The target is a nuclear transport factor 2 family protein from Tessaracoccus defluvii, or possibly one domain of it.

Target sequence: MVESYPADLPTGDPESAAIVAGWQEYFRVYEKYAADPLGYSDFSELMYVTTGDEANEVLDGIAHLREEDLRVEGGLQIRDVSVSTPVPDDLGIRTATVKFCSDSSRVRLFRISTGERVLVERTLLEAFTMEEGADGKWRVAKVRNQAASC

The binder is a 65-residue minibinder with this starting sequence: MKLSDKEKERLAPVLEQAIEDGRITEQEARELKESADTGWYDRALFRKLSPSFLKEMGLYPLFFF

In silico complex, binder last:
């Protein structure tokens, strides 16, 4: 689970609030799977929080955690969140970008087999492409990031 | 992070091997080369490279989330 969101999330209008809600729900689902990579065989919740290629990316990330004998327990701190004004893409699908700083210095990684803590410290500037589904829900379609000192 | 010229030289054969192995496409390799110049990485593409190479380049932590 994300340890902290900033108090001033850009939810001042209903559309921005809907985008932020989908973005937060993605983290809830992703972190649920990442906390217990061996414990799930049903990833159907991904259909509610991802679109495009991102569902496959999440599955690949869980497979990577399995391969590396790792699980993730929360601690992600998020800062400086902005949401772009939605615009249609080439297919008429409305898209928006959520940009934010993610700080993993308090993220707890563990070896699944031994319980040994693995320390990771990284601050990223992230840009998530969000798409509005036919059901009105906003889902993560693409993740880009950059190492940063934000 | 942006890669130095030396790091880019090391990236090129890794991308060629990944194409040959069928792990990435030529277009995906071009996107990764662009990312080395800008410092912006598509997380999904980066996971297709070997973990040991990513650790050597200082890029491995980008892929925990």
């Amino acid at each position: 689970m994300v340890e902290s969101y900033p108090a001033d999330l850009p939810t001042g209008d209903p559309e921005s609030a809907a985008i932020v809600a989908g973005w937060q729900e993605y983290f809830r689902v992703y972190e649920k799977y990442a906390a217990d990579p061996l414990g799930y065989s049903d990833f159907s919740e991904l259909m509610y929080v991802t679109t495009g290629d991102e569902a496959n990316e999440v599955l690949d990330g869980i497979a990577h955690l399995r391969e590396e004998d790792l699980r993730v327990e929360g601690g992600l701190q998020i800062r400086d969140v902005s949401v772009s004004t939605p615009v249609p893409d080439d297919l008429g699908i409305r898209t928006a970008t959520v940009k934010f700083c993610s700080d993993s210095s308090r993220v707890r990684l563990f070896r699944i087999s031994t319980g040994e803590r693995v320390l990771v410290e990284r601050t990223l500037l992230e840009a998530f492409t969000m798409e509005e589904g036919a059901d009105g829900k906003w889902r993560v379609a693409k993740v880009r990031n950059q190492a940063a000192s934000c | 992070m942006k890669l130095s010229d030396k790091e880019k030289e090391r990236l090129a054969p890794v991308l060629e091997q990944a194409i040959e192995d069928g792990r990435i496409t030529e277009q995906e390799a071009r996107e990764l080369k662009e990312s080395a110049d800008t410092g912006w990485y598509d997380r999904a593409l980066f996971r297709k490279l070997s973990p040991s190479f990513l650790k050597e380049m200082g890029l491995y932590p980008l892929f925990f989330f």

The site on the target has a strand portion, L124–A127 and K142–A147, and a helical portion that includes Y26, E54, E57, H64, L65 and E67, with R122 in a loop. All structures and binding effects here are computed, and only experiments could confirm them.

At the start, the binder's W40–R43 stretch lies along the target's strands, its A44 and R47 meet target E57, and its Y60–L62 stretch touches target H64, R122 and A147. Every trial mutates the working design, the best binder so far, and is judged against it.

Trial 1. Can the D42T/R43F variant out-bind the working design?

Prediction: No, it falls short. The binder's loop residue D42 forms a salt bridge with target K142. Its helical neighbor R43 pairs with target E54 and E57, hydrogen-bonds to Y26 and makes a backbone hydrogen bond with V143. Threonine and phenylalanine are uncharged, so lost charge pairing is a plausible cause, but the variant cannot be placed reliably and the two effects cannot be separated.

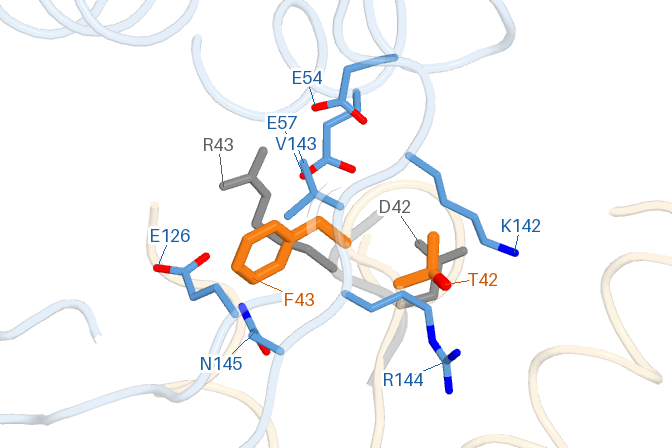
D42T/R43F near target E54, E57, K142 and V143, with old side chains in gray, new ones in orange and target residues in blue. Throughout, dashed lines are the polar contacts of just the one model drawn; the text follows the consensus of the predictions, so the two can differ.

Trial 2. Does Y41K/G58F weaken or strengthen association with the target?

Prediction: It does neither. Binder Y41 hydrogen-bonds to target N145 backbone to backbone, which lysine could also do, while binder G58 sits in a loop without a lasting contact. That may explain the tie, although the variant's position on the target is uncertain.

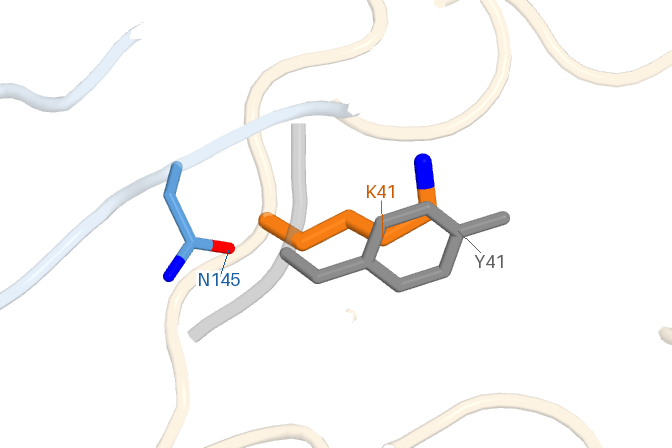
Y41K beside target N145.

Trial 3. Is K55A/Y60Q a gain, a loss or neutral for binding?

Prediction: Neutral. On the binder's last two helices, K55 only grazes target E68 and Y60 rests against target H64. Neither replacement keeps a steady contact, which suggests that the original side chains add little here.

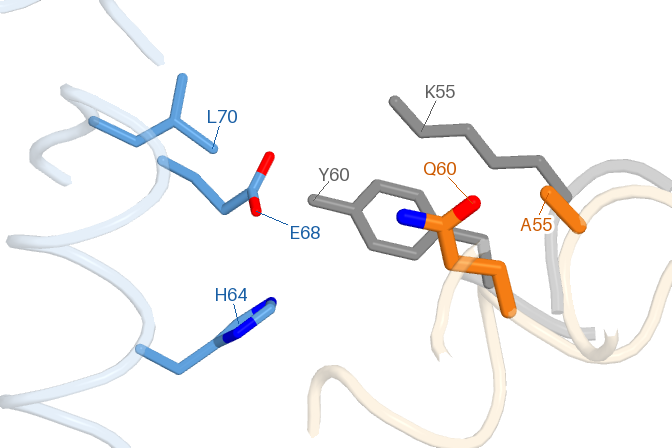
K55A/Y60Q with target H64, E68 and L70.

Trial 4. Does D42Q/G58I reduce binding to the target?

Prediction: Yes, it reduces it. Glutamine is polar but lacks the negative charge with which binder D42 pairs with target K142. Binder G58 has no contact to lose, though isoleucine could strain its loop. No dependable pose emerges, so the lost salt bridge is only a suspect.

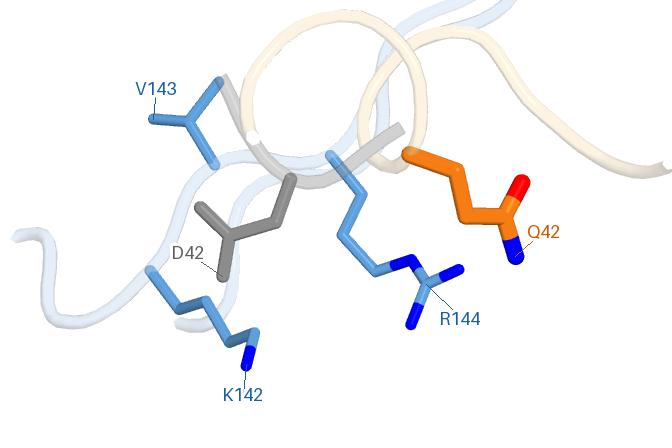
D42Q beside target K142, V143 and R144.

Trial 5. Can T38D/Y60F bind better than the working design?

Prediction: No, it ties. Binder T38, in the second helix, only brushes target Q146, and phenylalanine retains the ring that binder Y60 lays against target H64. Little may be at stake in either mutation, but the variant's contacts remain unresolved.

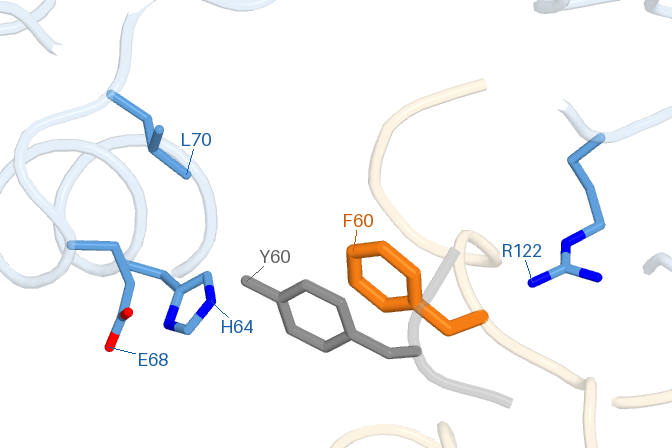
Y60F near target H64, E68, L70 and R122.

Trial 6. Does D42L/F65H make the association weaker or stronger?

Prediction: Weaker. Leucine cannot reproduce the salt bridge from binder D42 to target K142. Histidine makes the binder's last residue more polar, where F65 skims target Y30, E31, V72 and L76. The pose is uncertain, yet every pair that removes D42 has now lost ground, which points toward the aspartate without isolating it.

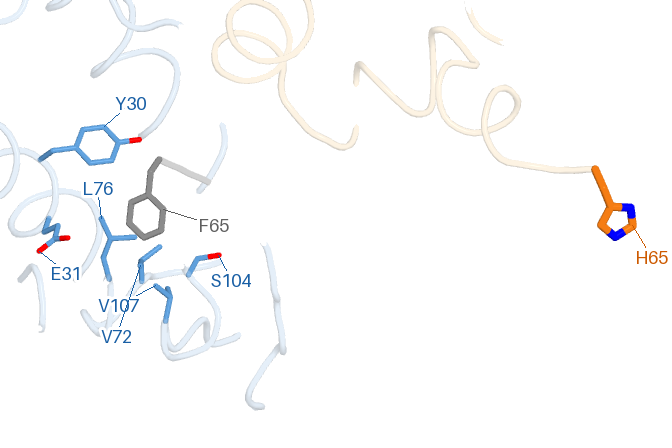
F65H with target Y30, E31, V72 and L76.

Trial 7. Does L62N count as a gain, a loss or neutral for binding?

Prediction: Neutral. L62, in the binder's last helix, packs against target A147. Asparagine is similar in size but polar, and less suited to a methyl group. The tie suggests that this contact is modest in the starting design, though the variant has no trustworthy placement to confirm it.

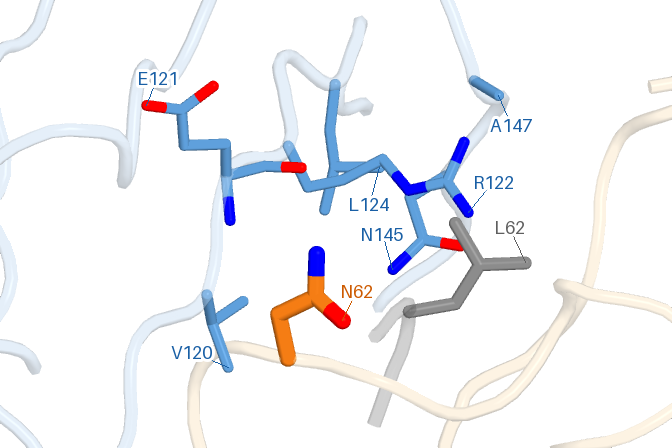
L62N near target R122, L124, N145 and A147.

Trial 8. Does R43K reduce binding?

Prediction: No, binding holds. Like the binder's arginine, lysine packs on target V143 and hydrogen-bonds to its backbone. It gives up the hydrogen bond to target Y26 and the salt bridges to E54 and E57. Those particular bonds therefore seem dispensable, perhaps because a long, positive side chain still suits this acidic patch.

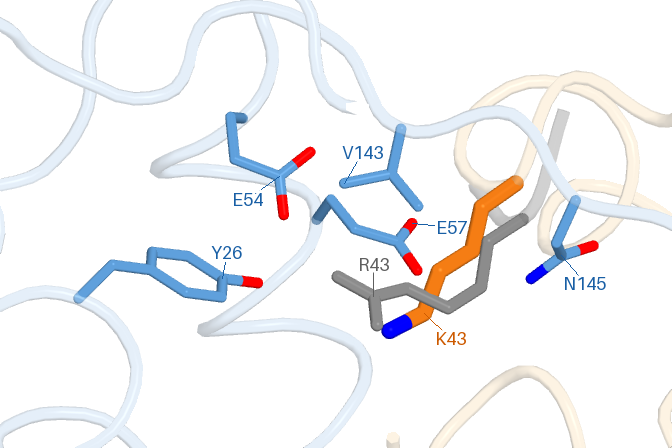
R43K with target Y26, E54, E57 and V143.

Trial 9. Can the F64Q variant out-bind the working design?

Prediction: Yes, it can. In the binder's tail, F64 barely reaches target Y30 and L70. Glutamine also makes only light contacts, with target H64, L65, L70, L109, V120 and R122. However, binder L62 gains packing on target N145, and binder F65 on target V120, so the benefit may come from the tail settling differently. F64Q joins the working design.

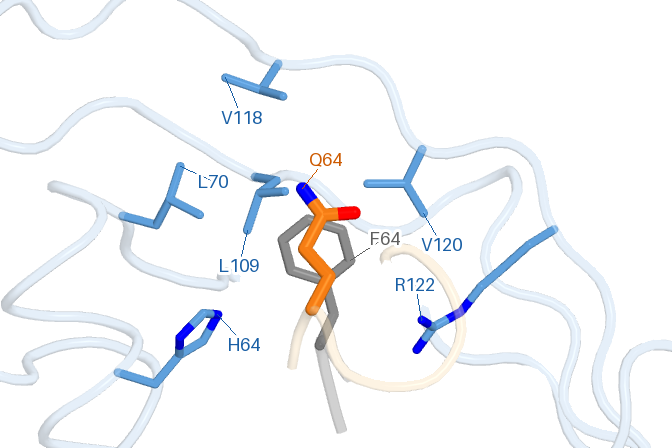
F64Q among target H64, L70, L109, V120 and R122.

Trial 10. Does Q64Y/F65P weaken or strengthen the association?

Prediction: It strengthens it greatly. Where glutamine touched lightly, the binder's new tyrosine packs on target H64 and hydrogen-bonds through the backbone to target R122. Proline trades the packing of binder F65 on target V72, V107, L109, V120 and R122 for packing on target L65 and L109.

Binder L62 shifts its packing from target N145 to Q146, while two links in the working design disappear: binder T38's backbone hydrogen bond to target Q146 and binder K55's salt bridge with target E68. An aromatic ring against histidine and a stiffer tail could both outweigh those losses. Both mutations are carried forward.

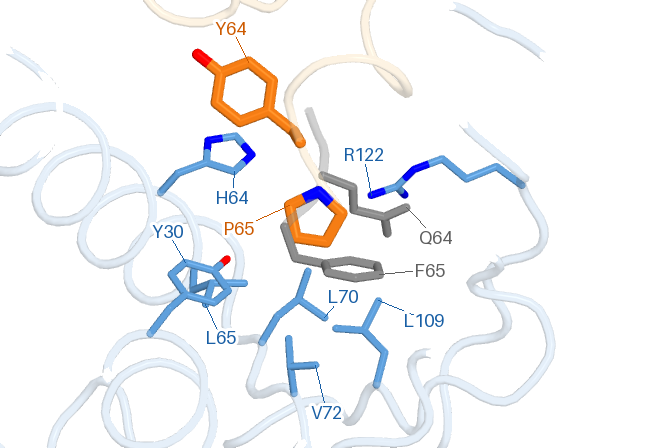
Q64Y/F65P with target H64, L65, L109 and R122.

Trial 11. Is L32M/P51K a gain, a loss or neutral for binding?

Prediction: Gain. Binder position 32, in the second helix, stays clear of the target with either residue. In the fourth helix, binder P51 also has no steady contact, but the longer, positive lysine hydrogen-bonds to target H64 and forms a salt bridge with E67. Binder T38 regains its bond to target Q146, binder Y60 leaves target H64, and binder P65 moves from target L109 to H64. The lysine is the likelier contributor, although it is not tested alone. The working design takes both mutations.

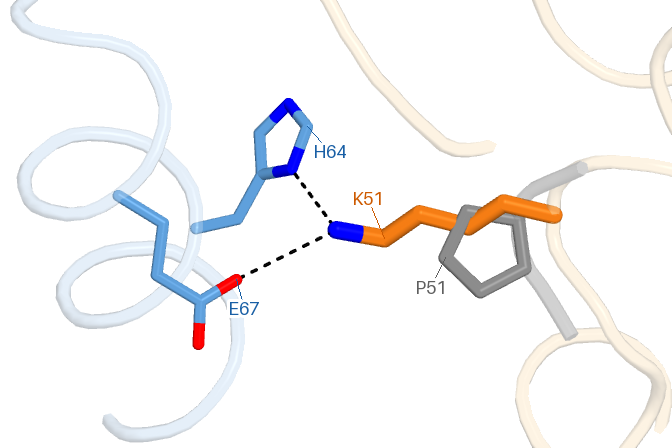
P51K beside target H64 and E67.

Trial 12. Does L62E reduce binding to the target?

Prediction: Yes, it reduces it sharply. Binder L62 now packs on target Q146 and A147 and makes a backbone hydrogen bond to N145. Glutamate holds none of these contacts, probably because a charge is costly to bury against this strand. The earlier tie with asparagine involved an uncharged residue, in a design where this position did less.

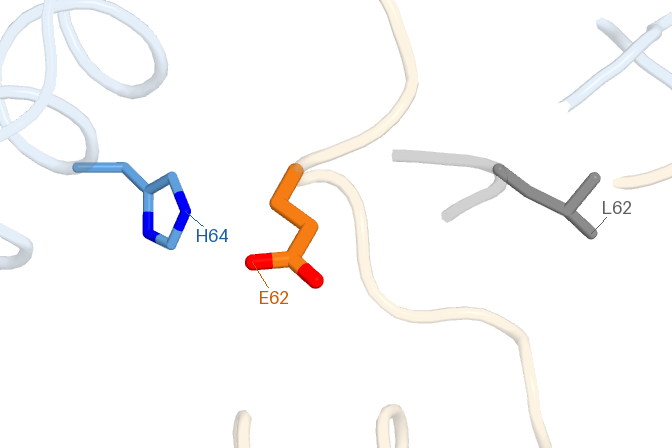
L62E, shown with target H64.

Trial 13. Can P65F bind better than the working design?

Prediction: No, it ties. Binder P65 rests on target H64, whereas phenylalanine returns to target V72, V107, L109, V120 and R122, and binder K51 and Y60 gain packing on target H64. Broader contact brings no predicted advantage. Since proline proves replaceable, tyrosine probably supplied much of the gain in trial 10.

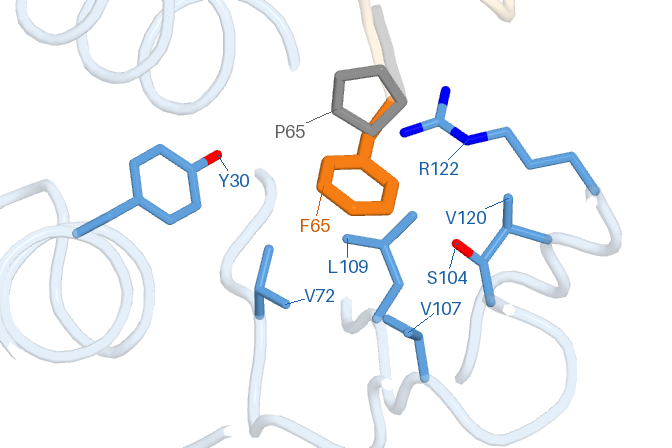
P65F among target V72, V107, L109, V120 and R122.

Trial 14. Does D42Q/K51V weaken or strengthen the association?

Prediction: It weakens it greatly. Neither replacement can form a salt bridge, so binder D42's pairing with target K142 and binder K51's with target E67 are both forfeited. Valine also cannot supply the side-chain hydrogen bond to target H64. Losing links to both portions of the site may explain why no reliable pose is found.

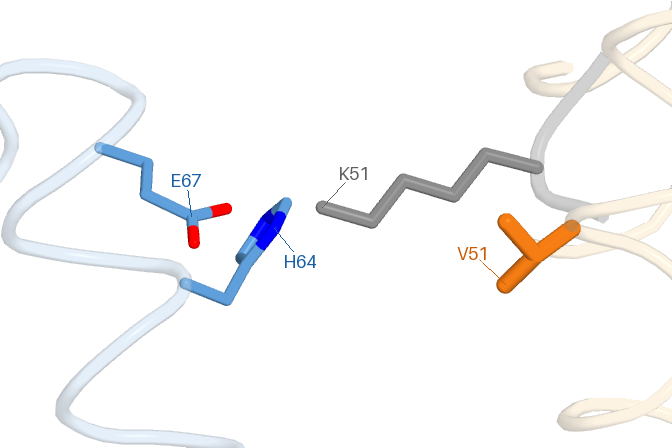
K51V beside target H64 and E67.

Trial 15. Is W40N/R43Y a gain, a loss or neutral for binding?

Prediction: A large loss. The binder's loop residue W40 spreads across target L125, E126, A127, R144, N145 and Q146, a surface that the small asparagine could hardly cover. Tyrosine removes the positive charge with which binder R43 meets target E54. Either could be damaging, and the variant's uncertain placement leaves their shares unknown.

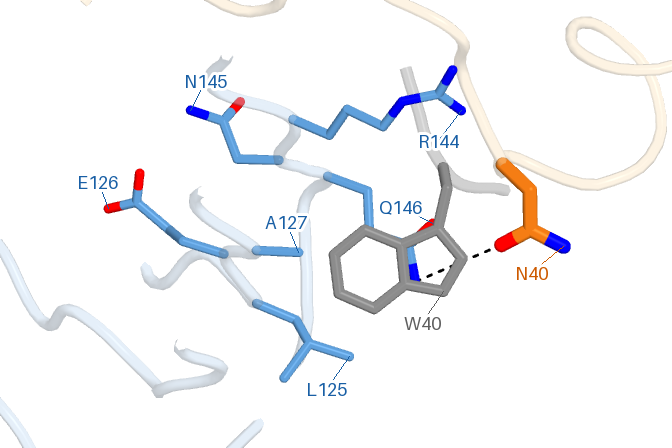
W40N against target L125–A127 and R144–Q146.

Trial 16. Does M1I reduce binding?

Prediction: Yes, it reduces it. The binder's first residue lies in a loop and only grazes target A147, whether it is methionine or isoleucine. The contacts do not explain this result.

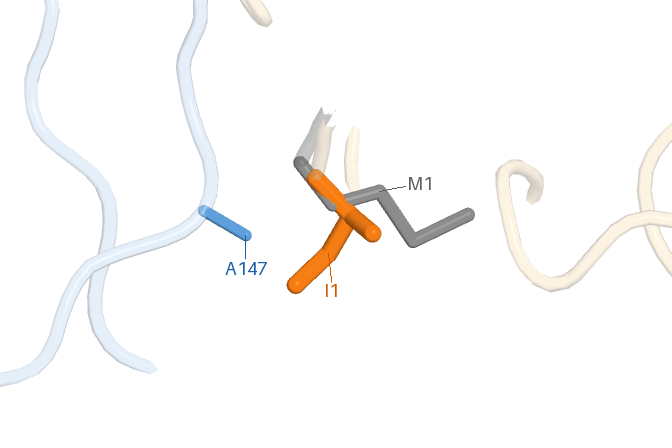
M1I near target A147.

Trial 17. Can the A44T variant out-bind the working design?

Prediction: No, it ties. A44, in the binder's third helix, packs against target E57, and threonine does the same. There appears to be room for a slightly larger side chain, but it adds no new interaction.

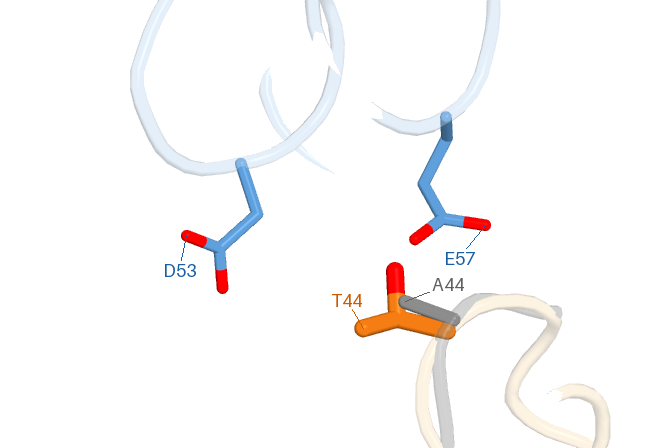
A44T beside target D53 and E57.

Trial 18. Does W40S/Y41N make the association weaker or stronger?

Prediction: Much weaker, with no well-defined pose. Serine removes the broad ring that binder W40 lays across the target's strands. Asparagine could in principle keep binder Y41's backbone bond to target N145, and lysine was tolerated there in an earlier pair. Tryptophan's removal is thus the likelier cause, though it is never tested alone.

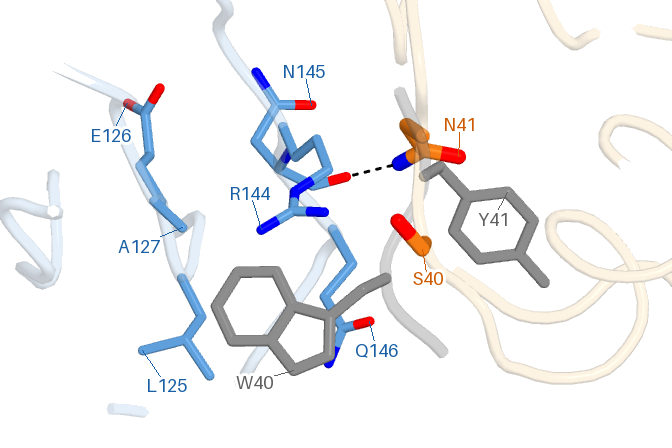
W40S/Y41N against target L125–A127 and R144–Q146.

Trial 19. Does A44N count as a gain, a loss or neutral for binding?

Prediction: Loss. Asparagine packs on target E57 just as binder A44 does, so the contacts offer no clear reason. Its amide reaches farther than the tolerated threonine and may fit awkwardly against the glutamate, or it may suit the binder's helix less well.

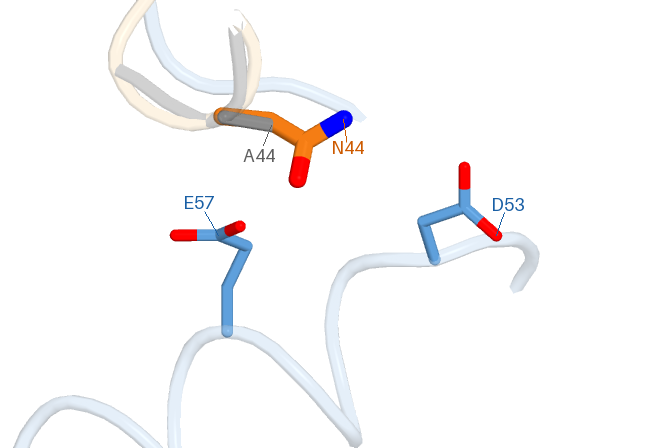
A44N beside target D53 and E57.

The best design overall is the one from trial 11, which differs from the start by L32M/P51K/F64Y/F65P. It has a confidently modelled interface and is predicted to bind far better than the starting design.

Final sequence: MKLSDKEKERLAPVLEQAIEDGRITEQEAREMKESADTGWYDRALFRKLSKSFLKEMGLYPLFYP

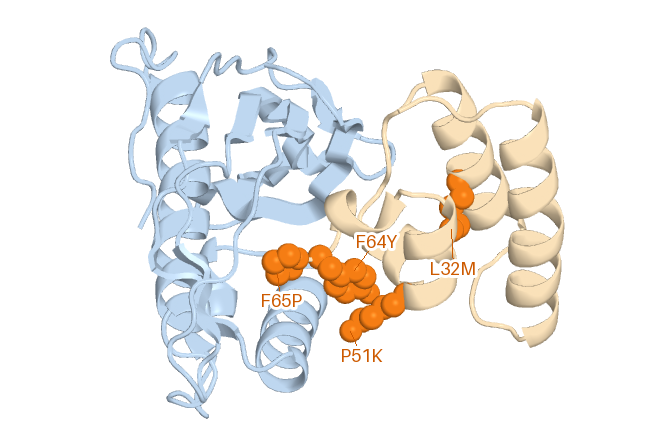
The final complex, with the target in pale blue, the binder in pale orange and the side chains that differ from the start as orange spheres.

Along this target's strands, the predictions favor a large aromatic at binder position 40, an acid at 42 facing target K142, and leucine at 62 against target Q146 and A147. Backbone hydrogen bonds from binder positions 38, 41, 43 and 62 secure the target's V143–Q146 stretch.

Toward the target's helices, they favor arginine or lysine at binder position 43 near target E54, alanine or threonine at 44, and lysine at 51 reaching target H64 and E67. Binder R47, never mutated, pairs with target E57. In the binder's tail, tyrosine at 64 is favored against target H64, with backbone bonds from positions 61 and 64 holding target R122, while 65 accepts proline or phenylalanine.

The predictions argue against glutamate at binder position 62, asparagine at 44 and, for no evident reason, isoleucine at 1. They also disfavor shrinking W40, neutralizing D42, putting an aromatic at 43 or replacing K51 with valine, although those warnings all rest on paired mutations.